# Fitting a nanobody to Babesia glutaredoxin-1

A methionine sits on a helix of Babesia glutaredoxin-1, offering a binder a flexible, oily side chain. Nearby lie two glycines, which leave room for close packing, and acidic residues flank the site.

The target sequence: METAEISAWINDHLAKSKVVVFSRSTCPYCVKASGILMGEAPSDVTIVDLDDNPNRPAIMEYFRETTGAATVPRVFIGGKFYGDCSKTVSTLQSGELRKALQNAGCHLK

The starting nanobody (VHH): EVQLVESGGGLVQPGGSLRLSCVGSGRFSGIVMHGWYRQAPGQEPEFLARIIRRVRTKYADSVKGRFTISRDLAKSTVYLQMDYLKPEDTAVYYCNAFDYEYGELAWGQGTQVTVSS

Structure prediction before any mutation:
């Protein structure tokens, strides 16, 4: 799958939900980040599982180039890269996560 | 902090059924996501199913159509109904829940399922 097709696929997900988490189901960091986001804005979060996606190596390379790391979770808020699990945890504790979710128009719980 | 206890495992013949229970105690504030996993000896853990709130479910392809996750809010319990069991389903089964108040995953201690003729 070429980079333009991967970019279009990712951007389609980002357009459909205010919060998108690219994830693997067995990754504890993914479960933690998703759990936090579902706790804060449950109706605005989509979890995109890459478990059996045949394009996963190319998707992860695209994330390396566009977000700085080929790791999961990749959290996007308002169509913009937000961070990984560490960023999600630290900004939940500081209150910055809620501000980012509000700025993206999420319905906070 | 939420505590989870699995039960309902045991020995069953191929083609049989089991219903696993995951009973939660302690605080349940902020718990919006539950999951089931399994691990056979010498293998990596495998995701089976998750349920978000009451209705948003996801299943691993290996169990879709045979396993069903459900939640009983009144009993603070999450279930895994397992039908058409195969020897390959033999494993220790674990439930988890994301404890939103503490920012941590809570895990049960596991229940053994053995499928053997």
């Amino acid at each position: 799958m070429e980079t333009a097709e991967i970019s279009a696929w990712i951007n389609d997900h980002l357009a459909k939900s205010k919060v998108v988490v690219f994830s693997r189901s067995t990754c504890p960091y993914c479960v933690k980040a998703s759990g936090i986001l579902m706790g804060e804005a449950p109706s605005d979060v989509t979890i995109v599982d890459l478990d059996d996606n045949p394009n996963r190596p190319a998707i992860m390379e695209y994330f390396r180039e566009t977000t700085g790391a080929a790791t999961v979770p990749r959290v996007f808020i308002g169509g913009k890269f937000y961070g990984d699990c560490s960023k999600t945890v630290s900004t939940l504790q500081s209150g910055e996560l809620r501000k980012a979710l509000q700025n993206a128009g999420c319905h906070l719980k | 902090e939420v505590q989870l206890v699995e039960s309902g495992g045991g020995l069953v013949q191929p083609g049989g059924s089991l219903r696993l229970s995951c009973v939660g105690s302690g605080r349940f504030s902020g718990i919006v996501m539950h999951g089931w996993y399994r691990q056979a000896p010498g293998q990596e853990p495998e995701f089976l199913a998750r349920i978000i709130r009451r209705v948003r479910t996801k299943y691993a392809d290996s169990v879709k159509g045979r396993f069903t996750i459900s939640r009983d809010l009144a009993k603070s319990t999450v279930y895994l109904q397992m039908d058409y069991l195969k020897p390959e389903d033999t494993a220790v089964y674990y439930c988890n829940a994301f404890d939103y108040e503490y920012g941590e995953l809570a895990w049960g201690q596991g229940t053994q399922v053995t499928v053997s003729s």

Numbering is sequential along each chain and follows no antibody scheme. Structures and outcomes alike are computed, with each effect inferred by comparing predicted interfaces and nothing measured. Every step mutates the parent, meaning the best design so far.

## The CDR2 and CDR3 contacts

Does R56G make the nanobody bind more tightly or more loosely? More loosely, the prediction says. In CDR2, R56 hydrogen-bonds to the backbone of target P42 and V45. The variant has no reliable pose, but glycine plausibly suffers from having no side chain to reach across.

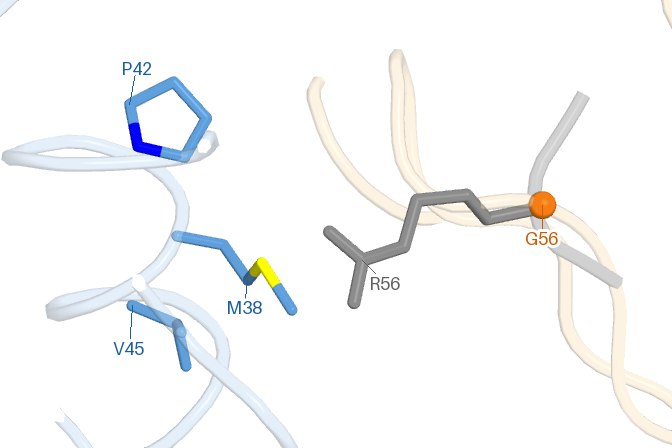
R56G laid onto the parent's pose near target M38, P42 and V45, with the old side chain gray, the new residue orange and target residues blue. Dashes in these pictures mark polar contacts in a single prediction; only those that persist from model to model count as bonds in the text.

Do Y100L and L105I make the association less stable? Yes, predicted stability falls. In CDR3, Y100 rests on target G39 and E40 and hydrogen-bonds to E40, while L105 meets target V31. Leucine cannot supply that hydrogen bond, though with two mutations and an uncertain pose the cause stays open.

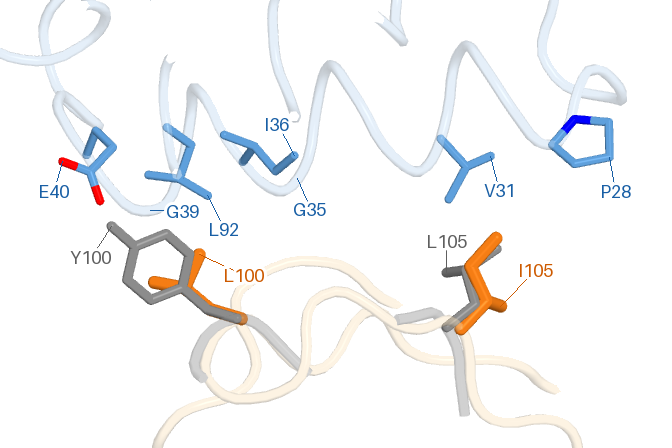
Y100L and L105I near target V31, G39 and E40.

Are R50V and R56I tolerated without loss of affinity? No, predicted affinity drops sharply. Binder R50 forms a salt bridge with target D49, and R56 bonds to the target backbone. Neither hydrocarbon replacement can do those jobs, but the variant cannot be placed reliably enough to show what matters.

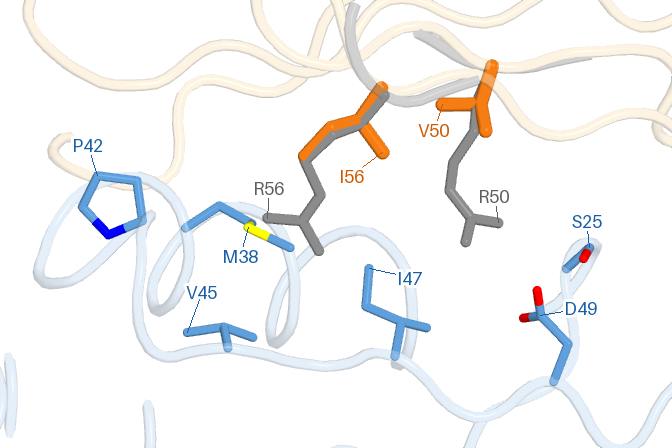
R50V and R56I laid onto the parent's pose near target P42, V45 and D49.

Does G103L tighten or loosen binding? It tightens modelled binding greatly, and this variant becomes the parent. In CDR3, G103 offers only a backbone hydrogen bond to target K32. Leucine reaches target I36, L92 and Q93, probably burying nonpolar surface that glycine leaves open. Elsewhere, binder Y37, R50 and R56 gain packing against target T26, I47 and M38, respectively.

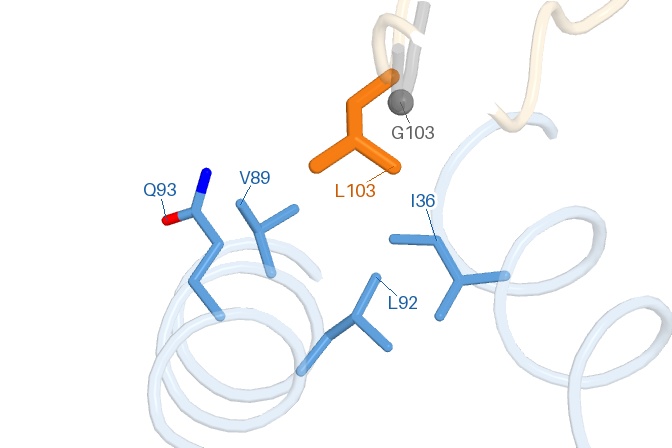
G103L beside target I36, V89, L92 and Q93.

## CDR1, CDR2 and the methionine patch

Do M33S, R53T and R56Y destabilize the complex? No, it is predicted to be more stable, and all three carry forward. In CDR1, M33 lies against target V31 and S34, whereas serine only grazes V31. In CDR2, T53 settles on target M38, which R53 merely brushes. Y56 keeps the M38 contact and trades arginine's backbone bonds for packing on target I47.

Binder V55 also gains target P42, R50 leaves target I47 and D49 for V31, and L105 loses target V31. Better nonpolar coverage around M38 may outweigh the lost polar bonds, although no single mutation can take the credit.

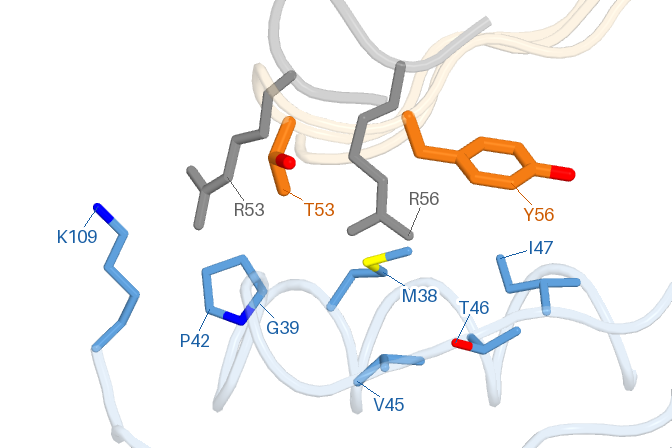
R53T and R56Y near target M38, P42 and I47.

Can the binder take V55G without losing affinity? No, computed affinity declines. In CDR2, V55 covers target M38 and P42, while glycine makes no lasting contact. Binder R54 picks up P42, but T53 loses M38, suggesting that valine helps seat the loop.

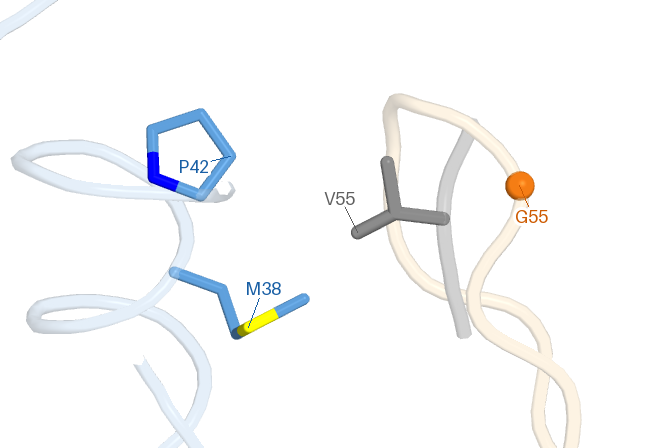
V55G beside target M38 and P42.

Is binding tighter or looser with I52Y and Y56I? Looser, according to the model. Both CDR2 positions keep touching target M38, while contact with target I47 passes from position 56 to 52. Binder K58 gains I47 but loses its salt bridge to target D49, and T53 and V55 lose target M38 and P42, respectively. The ring and the branched side chain seem not to be interchangeable.

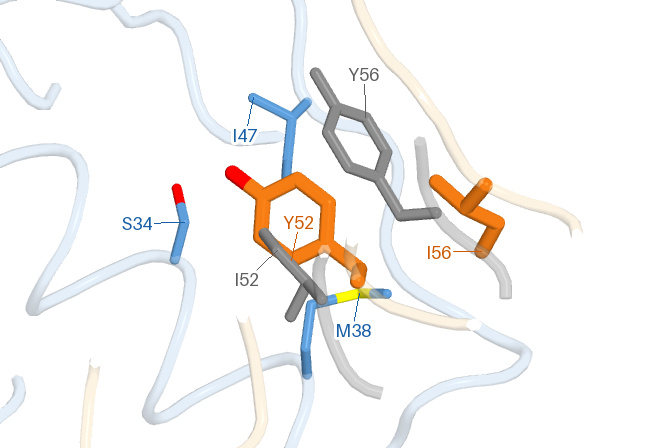
I52Y and Y56I near target S34, M38 and I47.

Does S33V make the association less stable? Yes, much less stable in the prediction. Valine presses on target V31, which serine only skims. Binder R50 shifts from V31 to the backbone of target S25, and T53 and V55 again lose their M38 and P42 contacts. A branched side chain at this CDR1 position may crowd its neighbours.

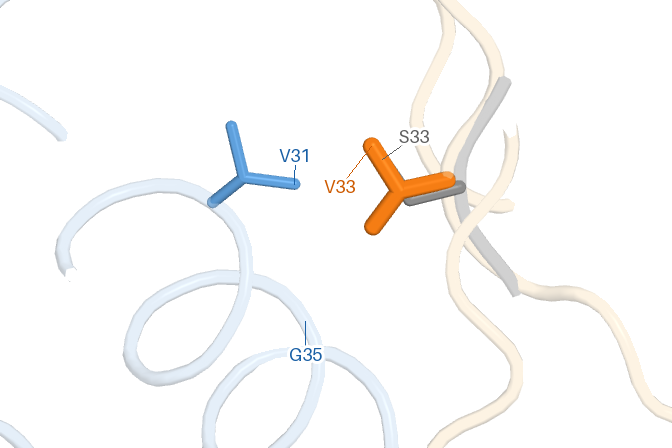
S33V beside target V31 and G35.

Does affinity survive G30D? No, the predicted loss is large. In CDR1, G30 has no steady partner, and aspartate scarcely reaches target K109. Binder V32, T53 and V55 lose packing on target G35, M38 and P42, respectively. The local contact does not explain this, though the loop may need glycine's flexibility.

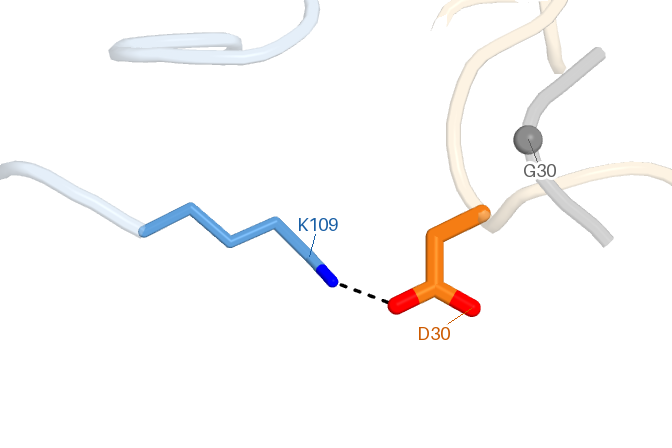
G30D near target K109, with the parent laid onto the new pose.

## Along the glycine-bearing helix

Does F98I bind more tightly or more loosely than the parent? Far more loosely, by prediction. In CDR3, F98 lies over target K32, G35 and I36. The variant has no dependable pose, but a flat ring probably fits over the glycine better than a branched chain does.

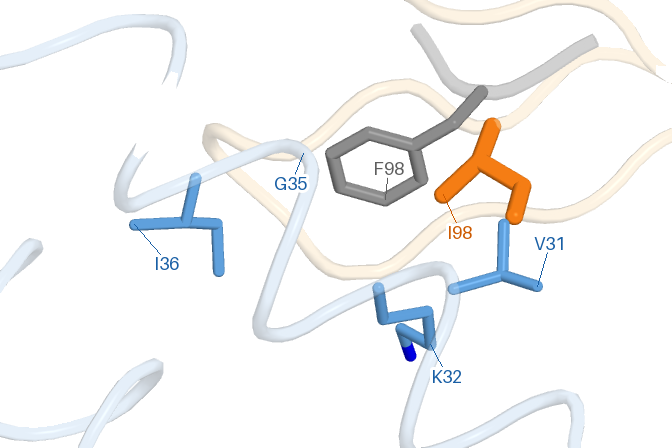
F98I laid onto the parent's pose near target K32, G35 and I36.

Do Y56L, K58T and Y100E weaken the association? Yes, modelled stability falls steeply, and the pose is uncertain. In the parent, Y56 covers target M38 and I47, and framework K58 pairs with target D49. Binder Y100 touches target I36, G39 and L92 and hydrogen-bonds to E40. Removing a salt bridge and putting an acid near E40 could both hurt, as could losing the rings.

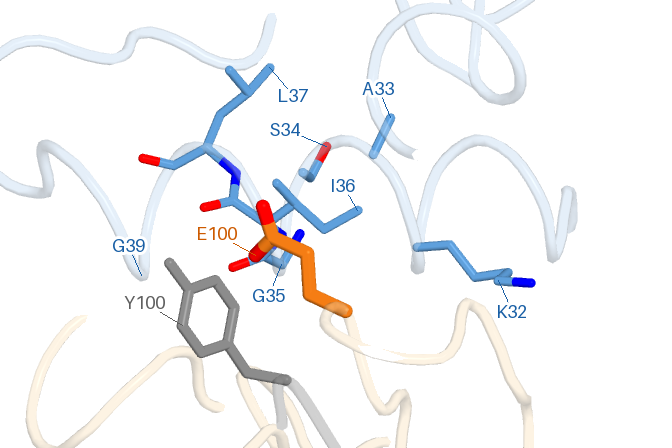
Y100E laid onto the parent's pose near target G35, I36 and G39.

Are F98V and L103Y tolerated? No, much of the predicted affinity is lost, and no trustworthy pose emerges. Valine probably cannot span target K32, G35 and I36 as F98 does. Tyrosine may be too large for L103's place against target I36, L92 and Q93, but its effect is not isolated.

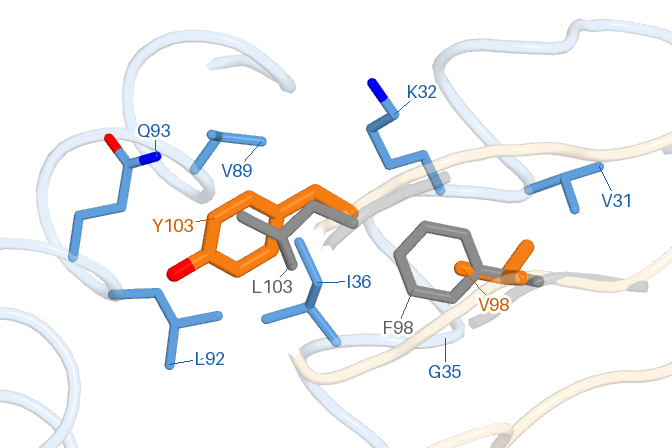
F98V and L103Y near target G35, I36, L92 and Q93.

Do R54E and Y100R tighten or loosen binding? They tighten predicted binding, and both enter the parent. R100 keeps tyrosine's contact with target G39, gives up I36 and L92, and replaces the hydrogen bond to E40 with a salt bridge. Position 54 in CDR2 has no steady target contact before or after. The new charge pair is the likelier explanation, although E54 could contribute indirectly.

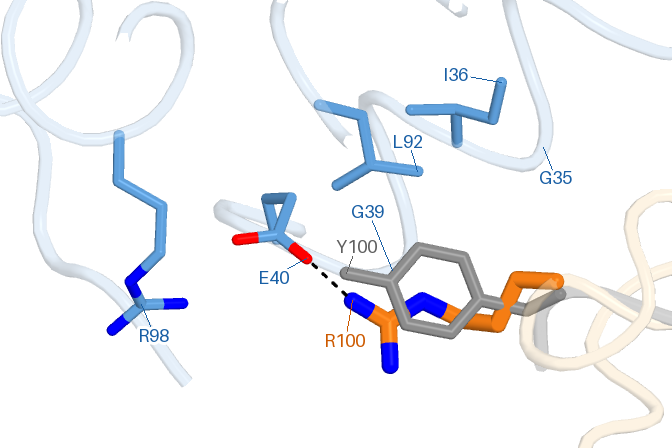
Y100R near target I36, G39, E40 and L92.

Is the complex less stable with I52T, K58R and F98K? Yes, its computed stability is far lower, with no reliable pose. In the parent, I52 touches target M38, K58 pairs with target D49, and F98 covers target G35. Arginine preserves the charge, so suspicion falls more on the polar replacements for two nonpolar residues, especially lysine in the ring's place.

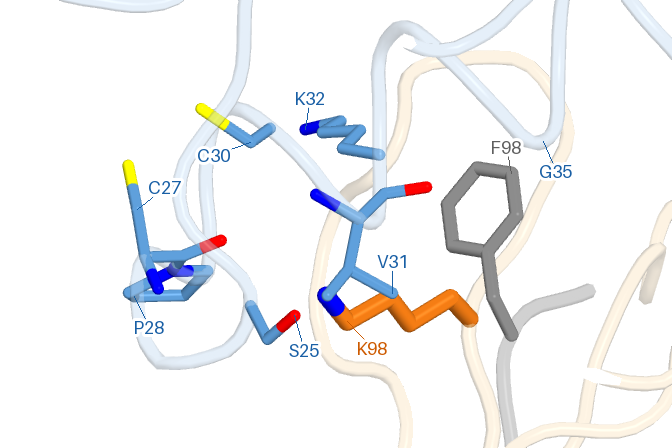
F98K laid onto the parent's pose near target V31, K32 and G35.

Can F98L and L103I be made without costing affinity? No, expected affinity falls heavily, and the variant cannot be placed with confidence. F98 and L103 share target I36, while L103 also touches target Q93 and bonds through its backbone to target K32. Both replacements remain hydrophobic, which suggests that shape matters at one or both positions.

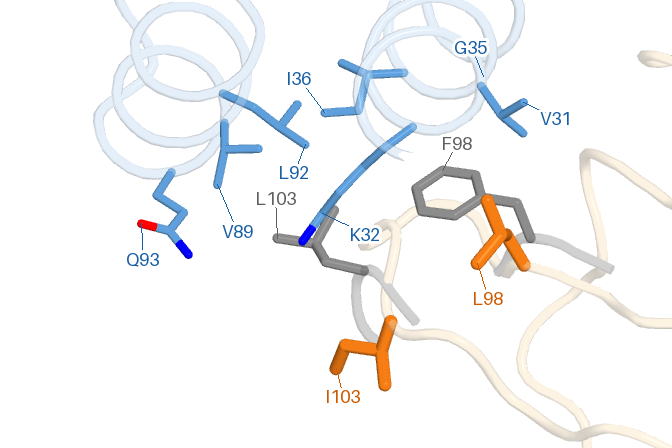
F98L and L103I near target K32, G35, I36 and Q93.

Does I52Y alone bind more tightly or more loosely? Neither; it is predicted to bind about as well, so the parent stays. Tyrosine keeps target M38 and adds S34 and I47, while binder Y56 and K58 gain hydrogen bonds to the I47 backbone. However, T53, V55 and K58 lose packing on target M38, P42 and D49, respectively. Gains and losses appear to cancel.

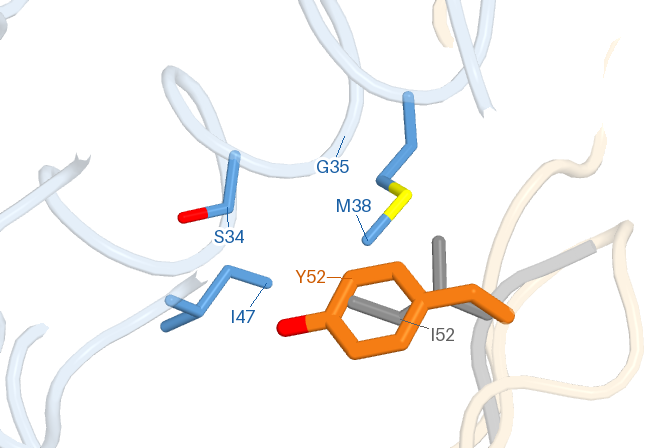
I52Y beside target S34, M38 and I47.

## The whole interface

The best design carries M33S, R53T, R54E, R56Y, Y100R and G103L. Its interface is confidently modelled, and it is predicted to bind far better than the starting nanobody.

Its sequence: EVQLVESGGGLVQPGGSLRLSCVGSGRFSGIVSHGWYRQAPGQEPEFLARIITEVYTKYADSVKGRFTISRDLAKSTVYLQMDYLKPEDTAVYYCNAFDREYLELAWGQGTQVTVSS

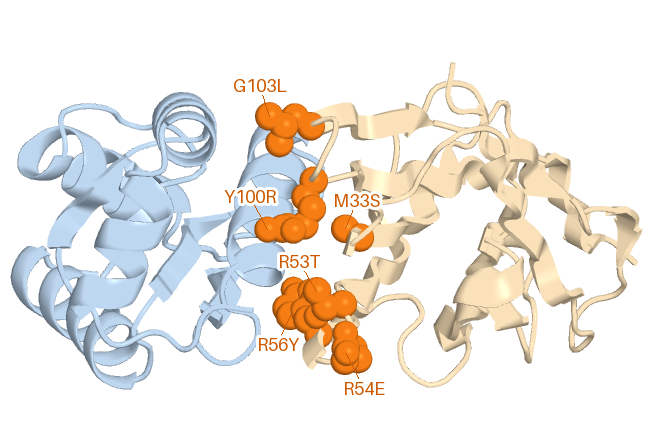
The final complex, with the target pale blue, the binder pale orange and side chains that differ from the start as orange spheres.

In CDR3, the predictions favor phenylalanine at 98 over target G35, leucine at 103 against target I36 and Q93, and arginine at 100 (tested only alongside E54) facing target E40. In CDR2, they favor largely nonpolar packing around target M38 from I52, T53, V55 and Y56. From the framework, Y37 and F47 meet target S25, and K58 supplies a positive partner for target D49.

The predictions argue against glycine at binder positions 55 or 56, and against replacing the small CDR1 residues G30 and S33 with aspartate and valine, respectively. Most consistently, they argue against removing the ring at 98, since every variant without it is predicted to bind far worse.